# Mutating a minibinder against a Nocardia DUF3558 family protein

The target was a DUF3558 family protein from an unclassified Nocardia, or possibly one domain of it.

Target sequence: MITASHTRRRAMTILTAAATLIALVSGCTRNTDTATPPAPQWDPCTAFPEPAMQSIGMTDKSEEGTTGMRCSWSGPTGYRMDVWYHTNGADWKLGAEDITDATIGAYQGHTYHLTTQSHPYFCALQLQTRAANIVFEVTNSLHKDEDPCAVATRAATALEGYLPPVN

Starting binder sequence: MKLEKMKKILEKLASNKPALEALKKADEFGQKRLAFLAKRDLRDEGHDVTFEDVAEAVATLAPVVEKTKDDPGVTPEDILELALEAINQ

Here is the predicted structure of the unmutated complex.
Amino acid sequence: MITASHTRRRAMTILTAAATLIALVSGCTRNTDTATPPAPQWDPCTAFPEPAMQSIGMTDKSEEGTTGMRCSWSGPTGYRMDVWYHTNGADWKLGAEDITDATIGAYQGHTYHLTTQSHPYFCALQLQTRAANIVFEVTNSLHKDEDPCAVATRAATALEGYLPPVN
Amino acid sequence: MKLEKMKKILEKLASNKPALEALKKADEFGQKRLAFLAKRDLRDEGHDVTFEDVAEAVATLAPVVEKTKDDPGVTPEDILELALEAINQ
């Protein structure tokens, strides 16, 4: 009589394990079927978690007519910061001045000013990635006390972990 | 967009020589970046324009700039007049 109880316990364990594996395989299959054409482009409006942006004092998020290409925030001292996703097919340093080498962790790039701007308190920090350039633009037209290149550099350093792959 | 608003945007763009030089070499992405930066400048000057308004003006100006880019006698004022003629058709 004791032997039959022992056998039932082993049989139940085996059957339970088999049922669990079937459910997990179904989930994986669905994920594979959705691995379709090119992954969604990196989007500056969704790439940075709200807590990360709040931690550096960014507010008033906006993408006005540039969905998937650009996002904008107000900074803690009243400057504006835009982040662009810029494909490598275009060299948009035309009209740039004071082009200076820049490094943010593993990312290589440049800071520059633009002569096309009517507001001289502008800096772009352009970082190279595998798929595109990421451009942090800071305009500080109302608060002339703060170097816009230093602002862009601090923001990019804080947000580096959310940028698309270097390579 | 109203014709008067388009004329004002074209006048502002054509008076910005660095913007005209950038437009000579811009692809579609470069035109959009130029339009956004120009929109920001215009709004800071008190003009009530949207990104779409300025993007339409840039799209009007770009073919004129392309046609005249190799003619050293063409001035920014000539480019503006040609663009204004294009929108009046």
């Amino acid at each position: 009589m004791i032997t039959a109880s022992h056998t039932r316990r082993r049989a139940m364990t085996i059957l339970t394990a088999a049922a669990t594996l079937i459910a997990l395989v179904s989930g994986c299959t669905r994920n594979t079927d959705t691995a379709t054409p090119p992954a969604p482009q990196w989007d500056p409006c969704t790439a940075f978690p709200e807590p990360a942006m709040q931690s550096i004092g960014m507010t008033d998020k906006s993408e006005e007519g540039t969905t998937g290409m650009r996002c904008s925030w107000s900074g803690p001292t009243g400057y504006r910061m835009d982040v662009w996703y810029h494909t490598n097919g275009a060299d948009w340093k035309l009209g740039a001045e004071d082009i200076t080498d820049a490094t943010i962790g593993a990312y290589q790039g440049h800071t520059y000013h633009l002569t096309t701007q009517s507001h001289p308190y502008f800096c772009a920090l352009q970082l190279q990635t595998r798929a595109a350039n990421i451009v942090f633009e800071v305009t500080n037209s109302l608060h002339k006390d703060e170097d816009p290149c230093a602002v862009a550099t601090r923001a990019a350093t804080a947000l580096e972990g959310y940028l698309p792959p270097v390579n | 967009m109203k014709l008067e608003k388009m004329k004002k945007i074209l006048e502002k763009l054509a008076s910005n020589k660095p913007a005209l030089e950038a437009l000579k070499k811009a692809d579609e992405f470069g035109q959009k970046r130029l339009a956004f930066l120009a929109k920001r400048d215009l709004r800071d000057e008190g003009h009530d324009v949207t990104f779409e308004d300025v993007a339409e003006a840039v799209a009007t100006l770009a073919p004129v700039v392309e046609k005249t880019k190799d003619d050293p006698g063409v001035t920014p004022e000539d480019i503006l007049e040609l663009a204004l003629e294009a929108i009046n058709q």

Every structure and binding outcome here was predicted by computation, and nothing was measured.

## L37→M/E45→D

Both mutations fell in binder helix 3, where L37 rested against target Q117 and E45 had no stable partner. Once they were introduced, the predicted interaction remained about the same. M37 also reached target L114 and F122, to no evident benefit, and D45 stayed free. The starting design remained the running best.

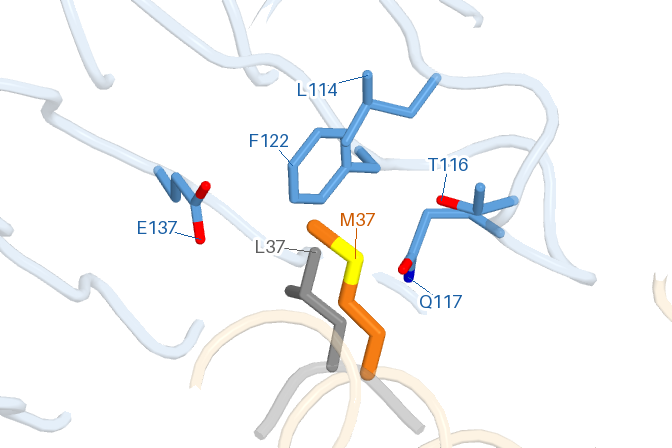
L37→M near target L114, Q117 and F122, with the old side chain gray, the new one orange and target residues blue. These views use one predicted model apiece and draw its polar contacts as dashes; only those that persist from model to model count as bonds in the text.

## A86→V

A86, in binder helix 5, made no lasting contact with the target. The A86→V variant was predicted to bind about as tightly as the running best and was not kept. Valine found no partner either, which probably explains the tie, although binder A22 settled against target L94.

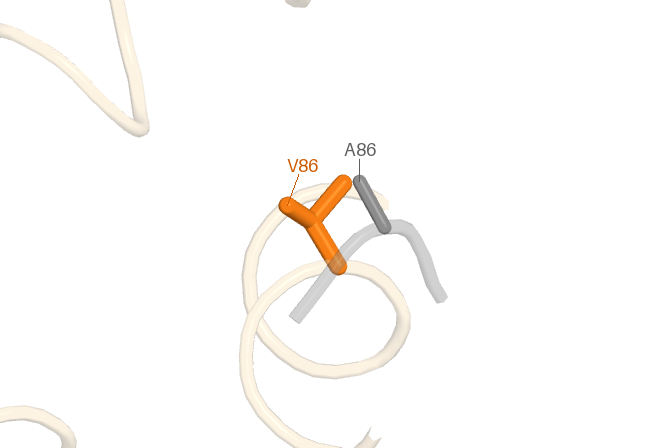
A86→V, with no target residue near enough to draw.

## G30→M/F36→A/K67→A

In binder helix 3, G30 grazed target W92, and F36 lay against target R70, D82 and W84. K67, in helix 4, had no regular partner. Against the running best, these mutations were predicted to make a better binder, and all were carried forward.

M30 leaned on target W92, A36 retained only W84, and A67 stayed free. Binder D44 picked up target L142, and binder R40 no longer sat close to the like-charged target R80. Methionine may have added nonpolar contact while alanine relieved crowding, but their effects could not be separated.

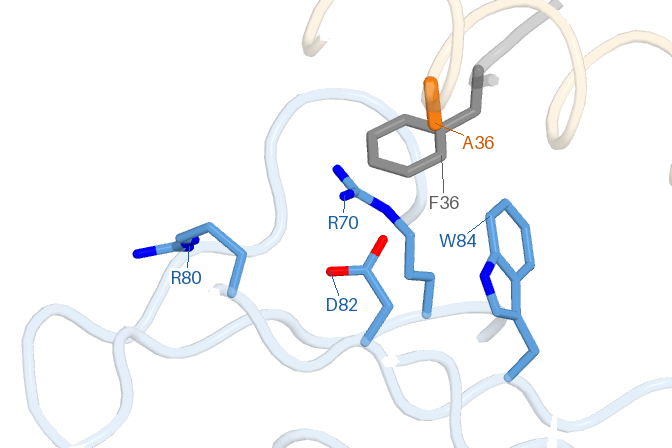
F36→A beside target R70, R80, D82 and W84.

## A22→D/R43→G/E52→K

Binder A22, in helix 2, brushed target L94. R43 in helix 3 and E52 in helix 4 sat near target residues of their own charge, R80 and E64 respectively. After these mutations, the binder was predicted to hold on far more loosely than the running best, and the variant was dropped.

The complex could not be modelled reliably. Any relief from repulsion may have been outweighed by placing aspartate beside a leucine, or by glycine destabilizing the helix.

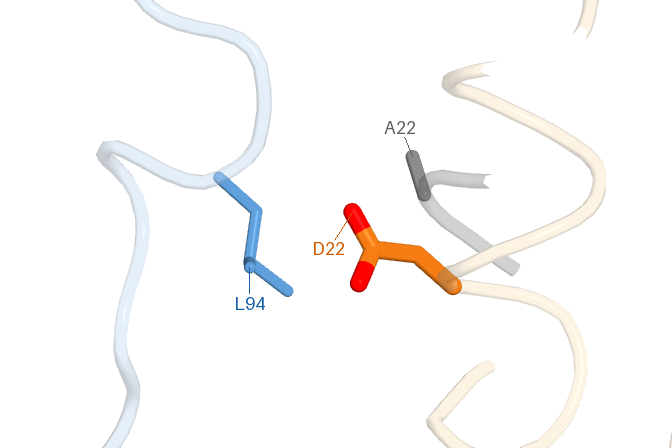
A22→D near target L94, with the variant overlaid on the earlier pose.

## P18→Q/R33→E/D41→N

P18, in binder helix 2, rested on target T115 and T116. In helix 3, D41 skimmed target T116 and Q117, while R33 lay against target W84 and W92, hydrogen-bonded to Y112 and the W92 backbone, and formed a salt bridge with E137. Introducing the mutations sharply decreased the predicted affinity, so they were discarded.

No trustworthy binding mode emerged. Turning the partner of target E137 into another acid was a plausible cause, though the other mutations may have contributed.

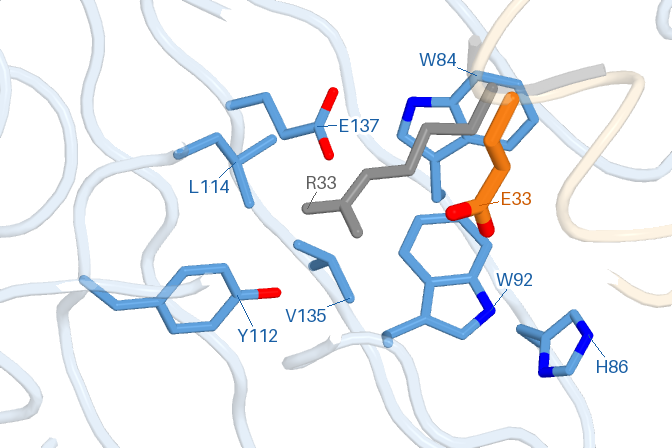
R33→E among target W84, W92, Y112 and E137, with the variant overlaid on the earlier pose.

## A19→L/K32→L

Binder A19, in helix 2, only just reached target T116, and K32, in helix 3, lay against target M69. Once both leucines were introduced, the predicted interaction strengthened, and this variant became the running best.

L19 still only grazed T116, and L32 kept the M69 contact. The binder shifted, separating its D44 from target L142 and its F51 from target G65. Leucine may suit a methionine neighbor better than charged lysine does, but neither mutation was tested alone.

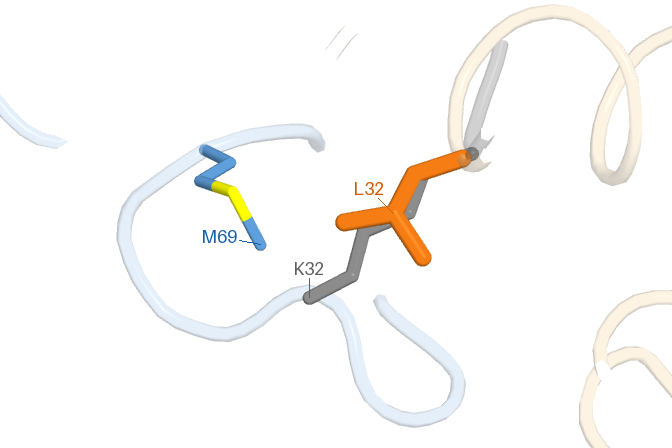
K32→L beside target M69, with the old binder overlaid on the new pose.

## D27→N

D27, in the binder loop before helix 3, touched target A90 and hydrogen-bonded to its backbone. The D27→N variant was expected to bind about as tightly as the running best, which stayed in place.

N27 kept only a glancing contact with A90, while binder F29 met target N88 and binder A67 met target I14. Either the hydrogen bond mattered little or these gains offset its loss.

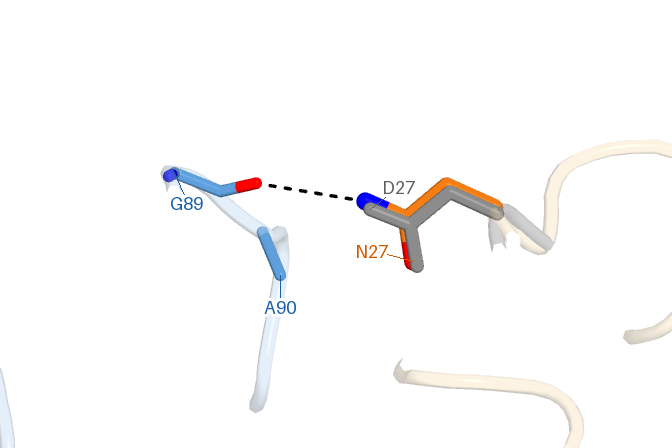
D27→N near target G89 and A90, with the old binder overlaid on the new pose.

## L37→F/R40→H

In binder helix 3, L37 contacted target Q117 and F122. R40 lay against target R80 and T139, with a salt bridge to D82 and a hydrogen bond to T139, but sat close to the positive charges of R70 and R80. Against the running best, the pair was predicted to make a poorer binder and was rejected.

F37 traded F122 for target T116. H40 kept the packing but had only a hydrogen bond to D82 as a polar link. Elsewhere, binder N16 lost its bond to the T116 backbone and binder R43 approached target R80, although binder F51 and E52 gained contacts with target E64. A bulky ring at 37, weaker polar pairing at 40, or both could have been responsible.

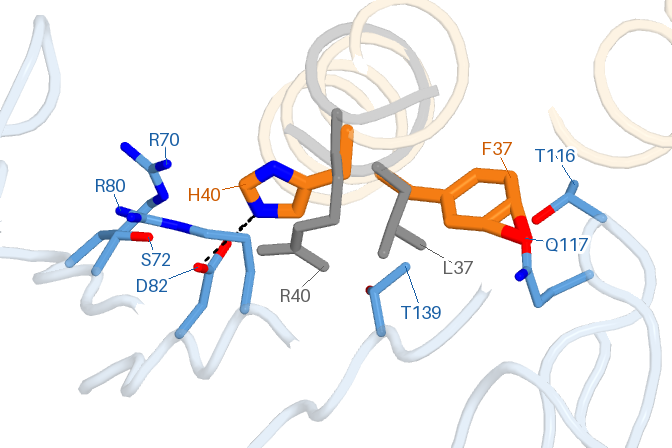
L37→F/R40→H near target R70, R80, D82, T116, Q117 and T139, with the old binder overlaid on the new pose.

## N88→Q

N88, near the end of binder helix 5, had no consistent target contact. After N88→Q, the modelled binder held on about as tightly as the running best, and the mutation was left out. The longer amide also went unpartnered, so it presumably had little to influence.

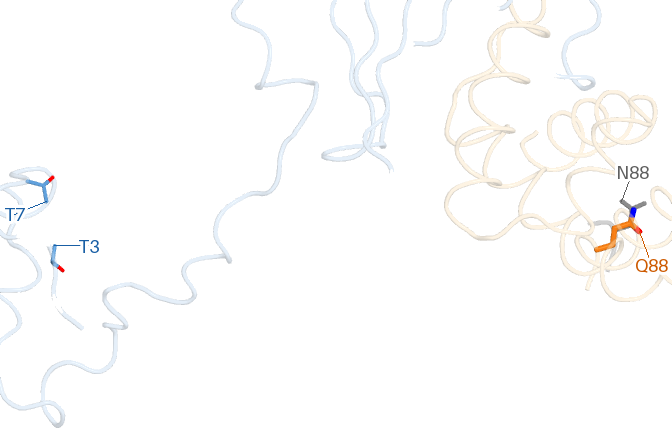
N88→Q with target T3 and T7.

## R40→Y

Binder R40 paired with target D82 and T139 on the target's strands, while lying close to the like charges of R70 and R80. Introducing R40→Y increased the predicted affinity, and the mutation was carried forward.

Y40 hydrogen-bonded to target R70, S72 and D82 and lay against R80, D82 and T139. The binder shifted, pressing its R33 against target Y112 and E137, though its K39 moved near the like-charged target R70. Tyrosine probably suited this patch of mixed charge because its neutral hydroxyl can both donate and accept hydrogen bonds, at a reach that histidine lacks.

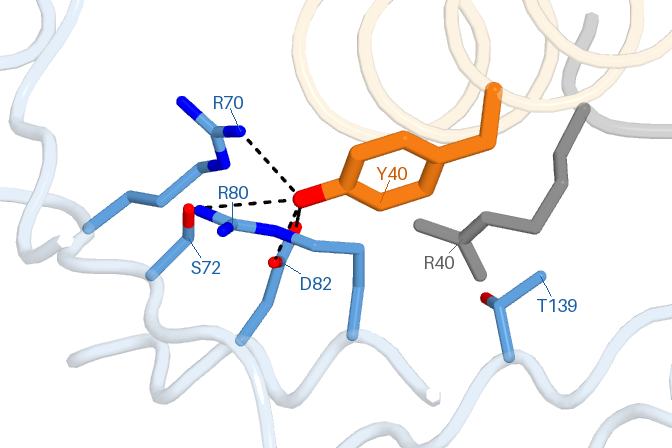
R40→Y among target R70, S72, R80, D82 and T139.

## F29→L/R33→L/A59→L

In binder helix 3, F29 lay against target W84 and H86, while R33 contacted target W84 and made its polar links to Y112 and E137. A59, in helix 4, touched target V25. Once the leucines were introduced, the predicted interaction weakened greatly, and the variant was abandoned.

No dependable complex was obtained. Leucine cannot supply arginine's salt bridge or hydrogen bond, but losing the ring at 29 or adding bulk at 59 could also have hurt.

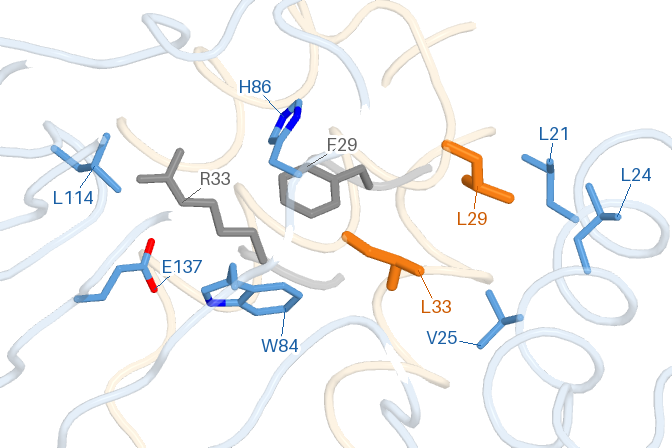
F29→L/R33→L near target W84, H86, L114 and E137, with the variant overlaid on the earlier pose.

## A86→V

In the running best, binder A86 in helix 5 now touched L15 on a target helix. The A86→V variant was predicted to bind about as tightly as that design and was not adopted.

V86 kept the L15 contact. Binder L82 also reached L15, and binder F29 gained target W92. However, binder L32 left target W84, binder R33 lost its packing with target Y112, and binder D71 lost a salt bridge to target R10. These changes may have cancelled out.

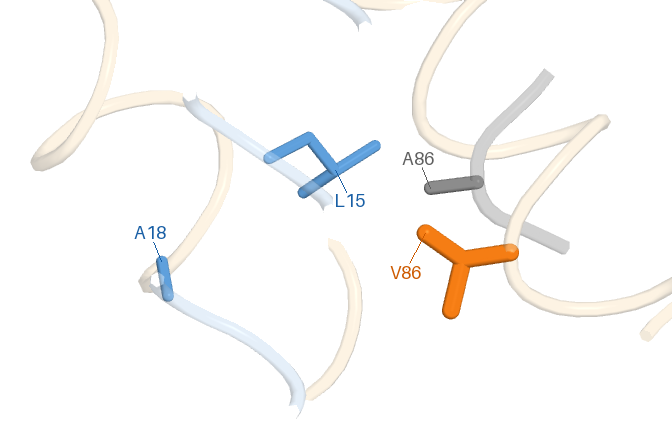
A86→V beside target L15 and A18.

## A22→V

A22, in binder helix 2, sat against L94 in a target loop. Against the running best, A22→V was predicted to make a better binder, and it was kept.

V22 touched both L94 and target T116, while binder Y40 lost its hydrogen bond to target S72. The branched nonpolar side chain probably filled the space between these target loops more fully. That reading also fit the poor prediction for the earlier variant with aspartate here.

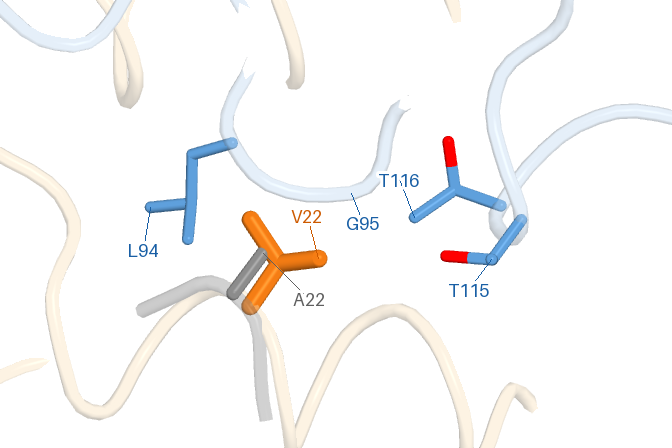
A22→V near target L94, G95, T115 and T116.

## R33→M

Binder R33, in helix 3, was nestled against target W84, W92, Y112 and E137, with hydrogen bonds to Y112 and the W92 backbone and a salt bridge to E137. After R33→M, the binder was predicted to hold on much more loosely than the running best, so arginine was retained.

M33 made no persistent target contact. The binder shifted, pulling its V22 off target T116 and its M30 off target L94. This lone mutation suggested that a long side chain was not enough: the site appeared to need arginine's charged, hydrogen-bonding tip, consistent with the variants carrying glutamate or leucine here.

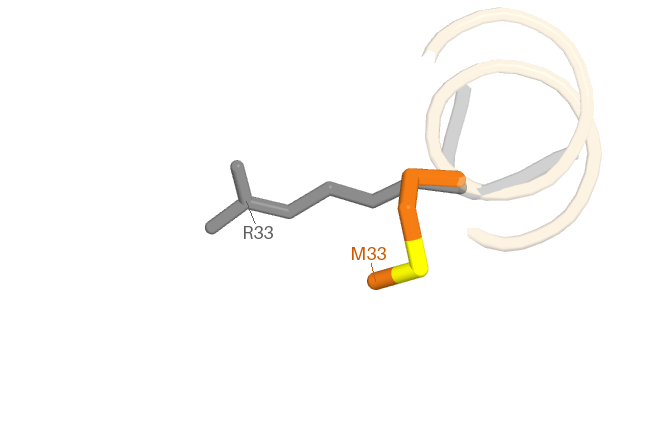
R33→M, with the old binder overlaid on the new pose and no target residue near enough to draw.

## D27→Y/L34→S/Y40→L

Binder loop residue D27 touched target A90. In helix 3, L34 rested on target T116, and Y40 hydrogen-bonded to target R70 and D82 while contacting R80 and T139. Introducing the mutations greatly decreased the predicted affinity, and none was kept.

The binder's placement was too uncertain to assign contacts. Leucine at 40 could not make tyrosine's hydrogen bonds, but a smaller, polar residue at 34 or a bulky ring at 27 may have shared the blame.

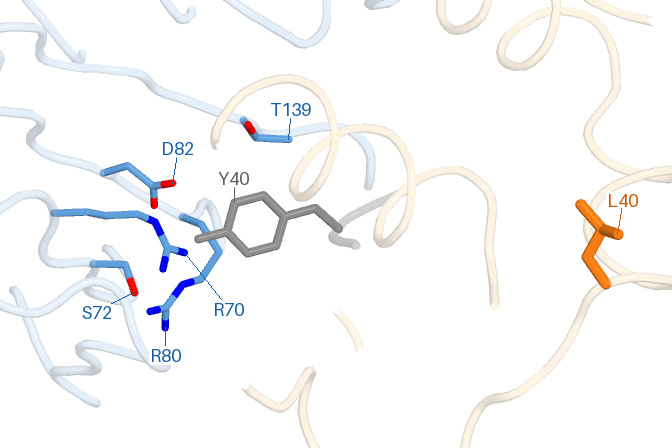
Y40→L among target R70, S72, R80, D82 and T139, with the variant overlaid on the earlier pose.

## E85→D

E85, in binder helix 5, formed a salt bridge with target R8. Once E85→D was introduced, the predicted interaction persisted essentially unaltered, and the running best stood.

The shorter D85 lost the bridge. Packing also lapsed between binder R33, L34 and A67 and target Y112, T116 and I14, respectively. The bridge apparently contributed little.

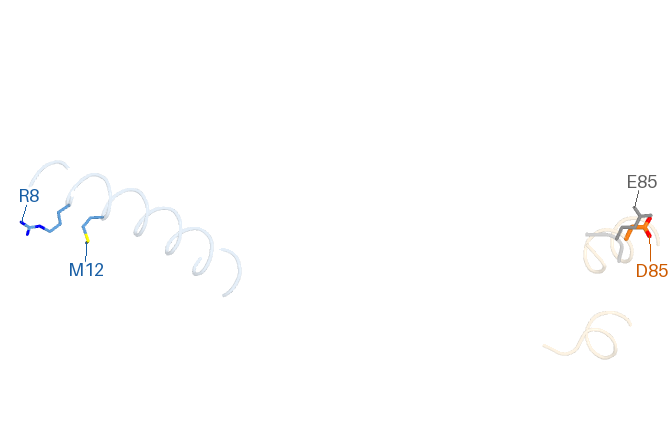
E85→D near target R8 and M12.

## What this target wants from a binder

The best design carried A19→L/A22→V/G30→M/K32→L/F36→A/R40→Y/K67→A. It was predicted to bind far better than the starting design, with a confidently modelled interface.

Final binder sequence: MKLEKMKKILEKLASNKPLLEVLKKADEFMQLRLAALAKYDLRDEGHDVTFEDVAEAVATLAPVVEATKDDPGVTPEDILELALEAINQ

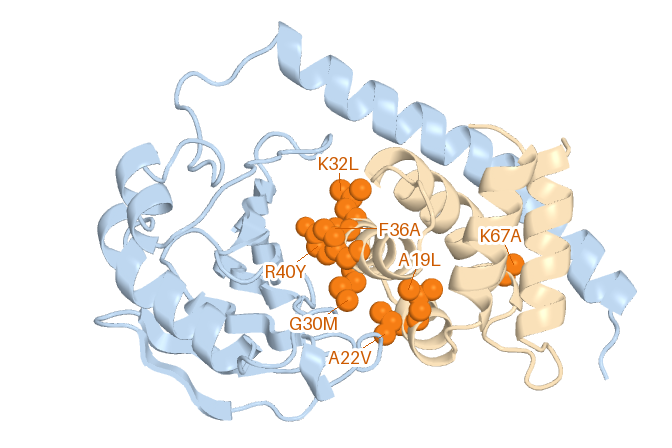
The final complex, with the target pale blue, the binder pale orange and side chains that differ from the start as orange spheres.

The predictions favored an interface carried by binder helix 3. The clearest requirement was arginine at 33, lying against target W84 and W92 and bonding to Y112 and E137. At 40, they favored tyrosine, neutral and able to hydrogen-bond to both target R70 and D82. In helix 2, they favored a compact nonpolar valine at 22, between target L94 and T116.

Nonpolar side chains surrounded these positions: binder F29 and L32 by target M69, M30 by target L94, L34 by target T116, and L37 by target Q117 and F122, with a small alanine at 36. Their individual value was less certain, because they were only mutated in combination. Conservative swaps at binder 27, 85, 86 and 88 made little predicted difference.

Above all, the predictions argued against replacing binder R33. More tentatively, they disfavored an acid at 22, histidine or leucine at 40, and a bulky ring at 37, each seen only alongside other mutations.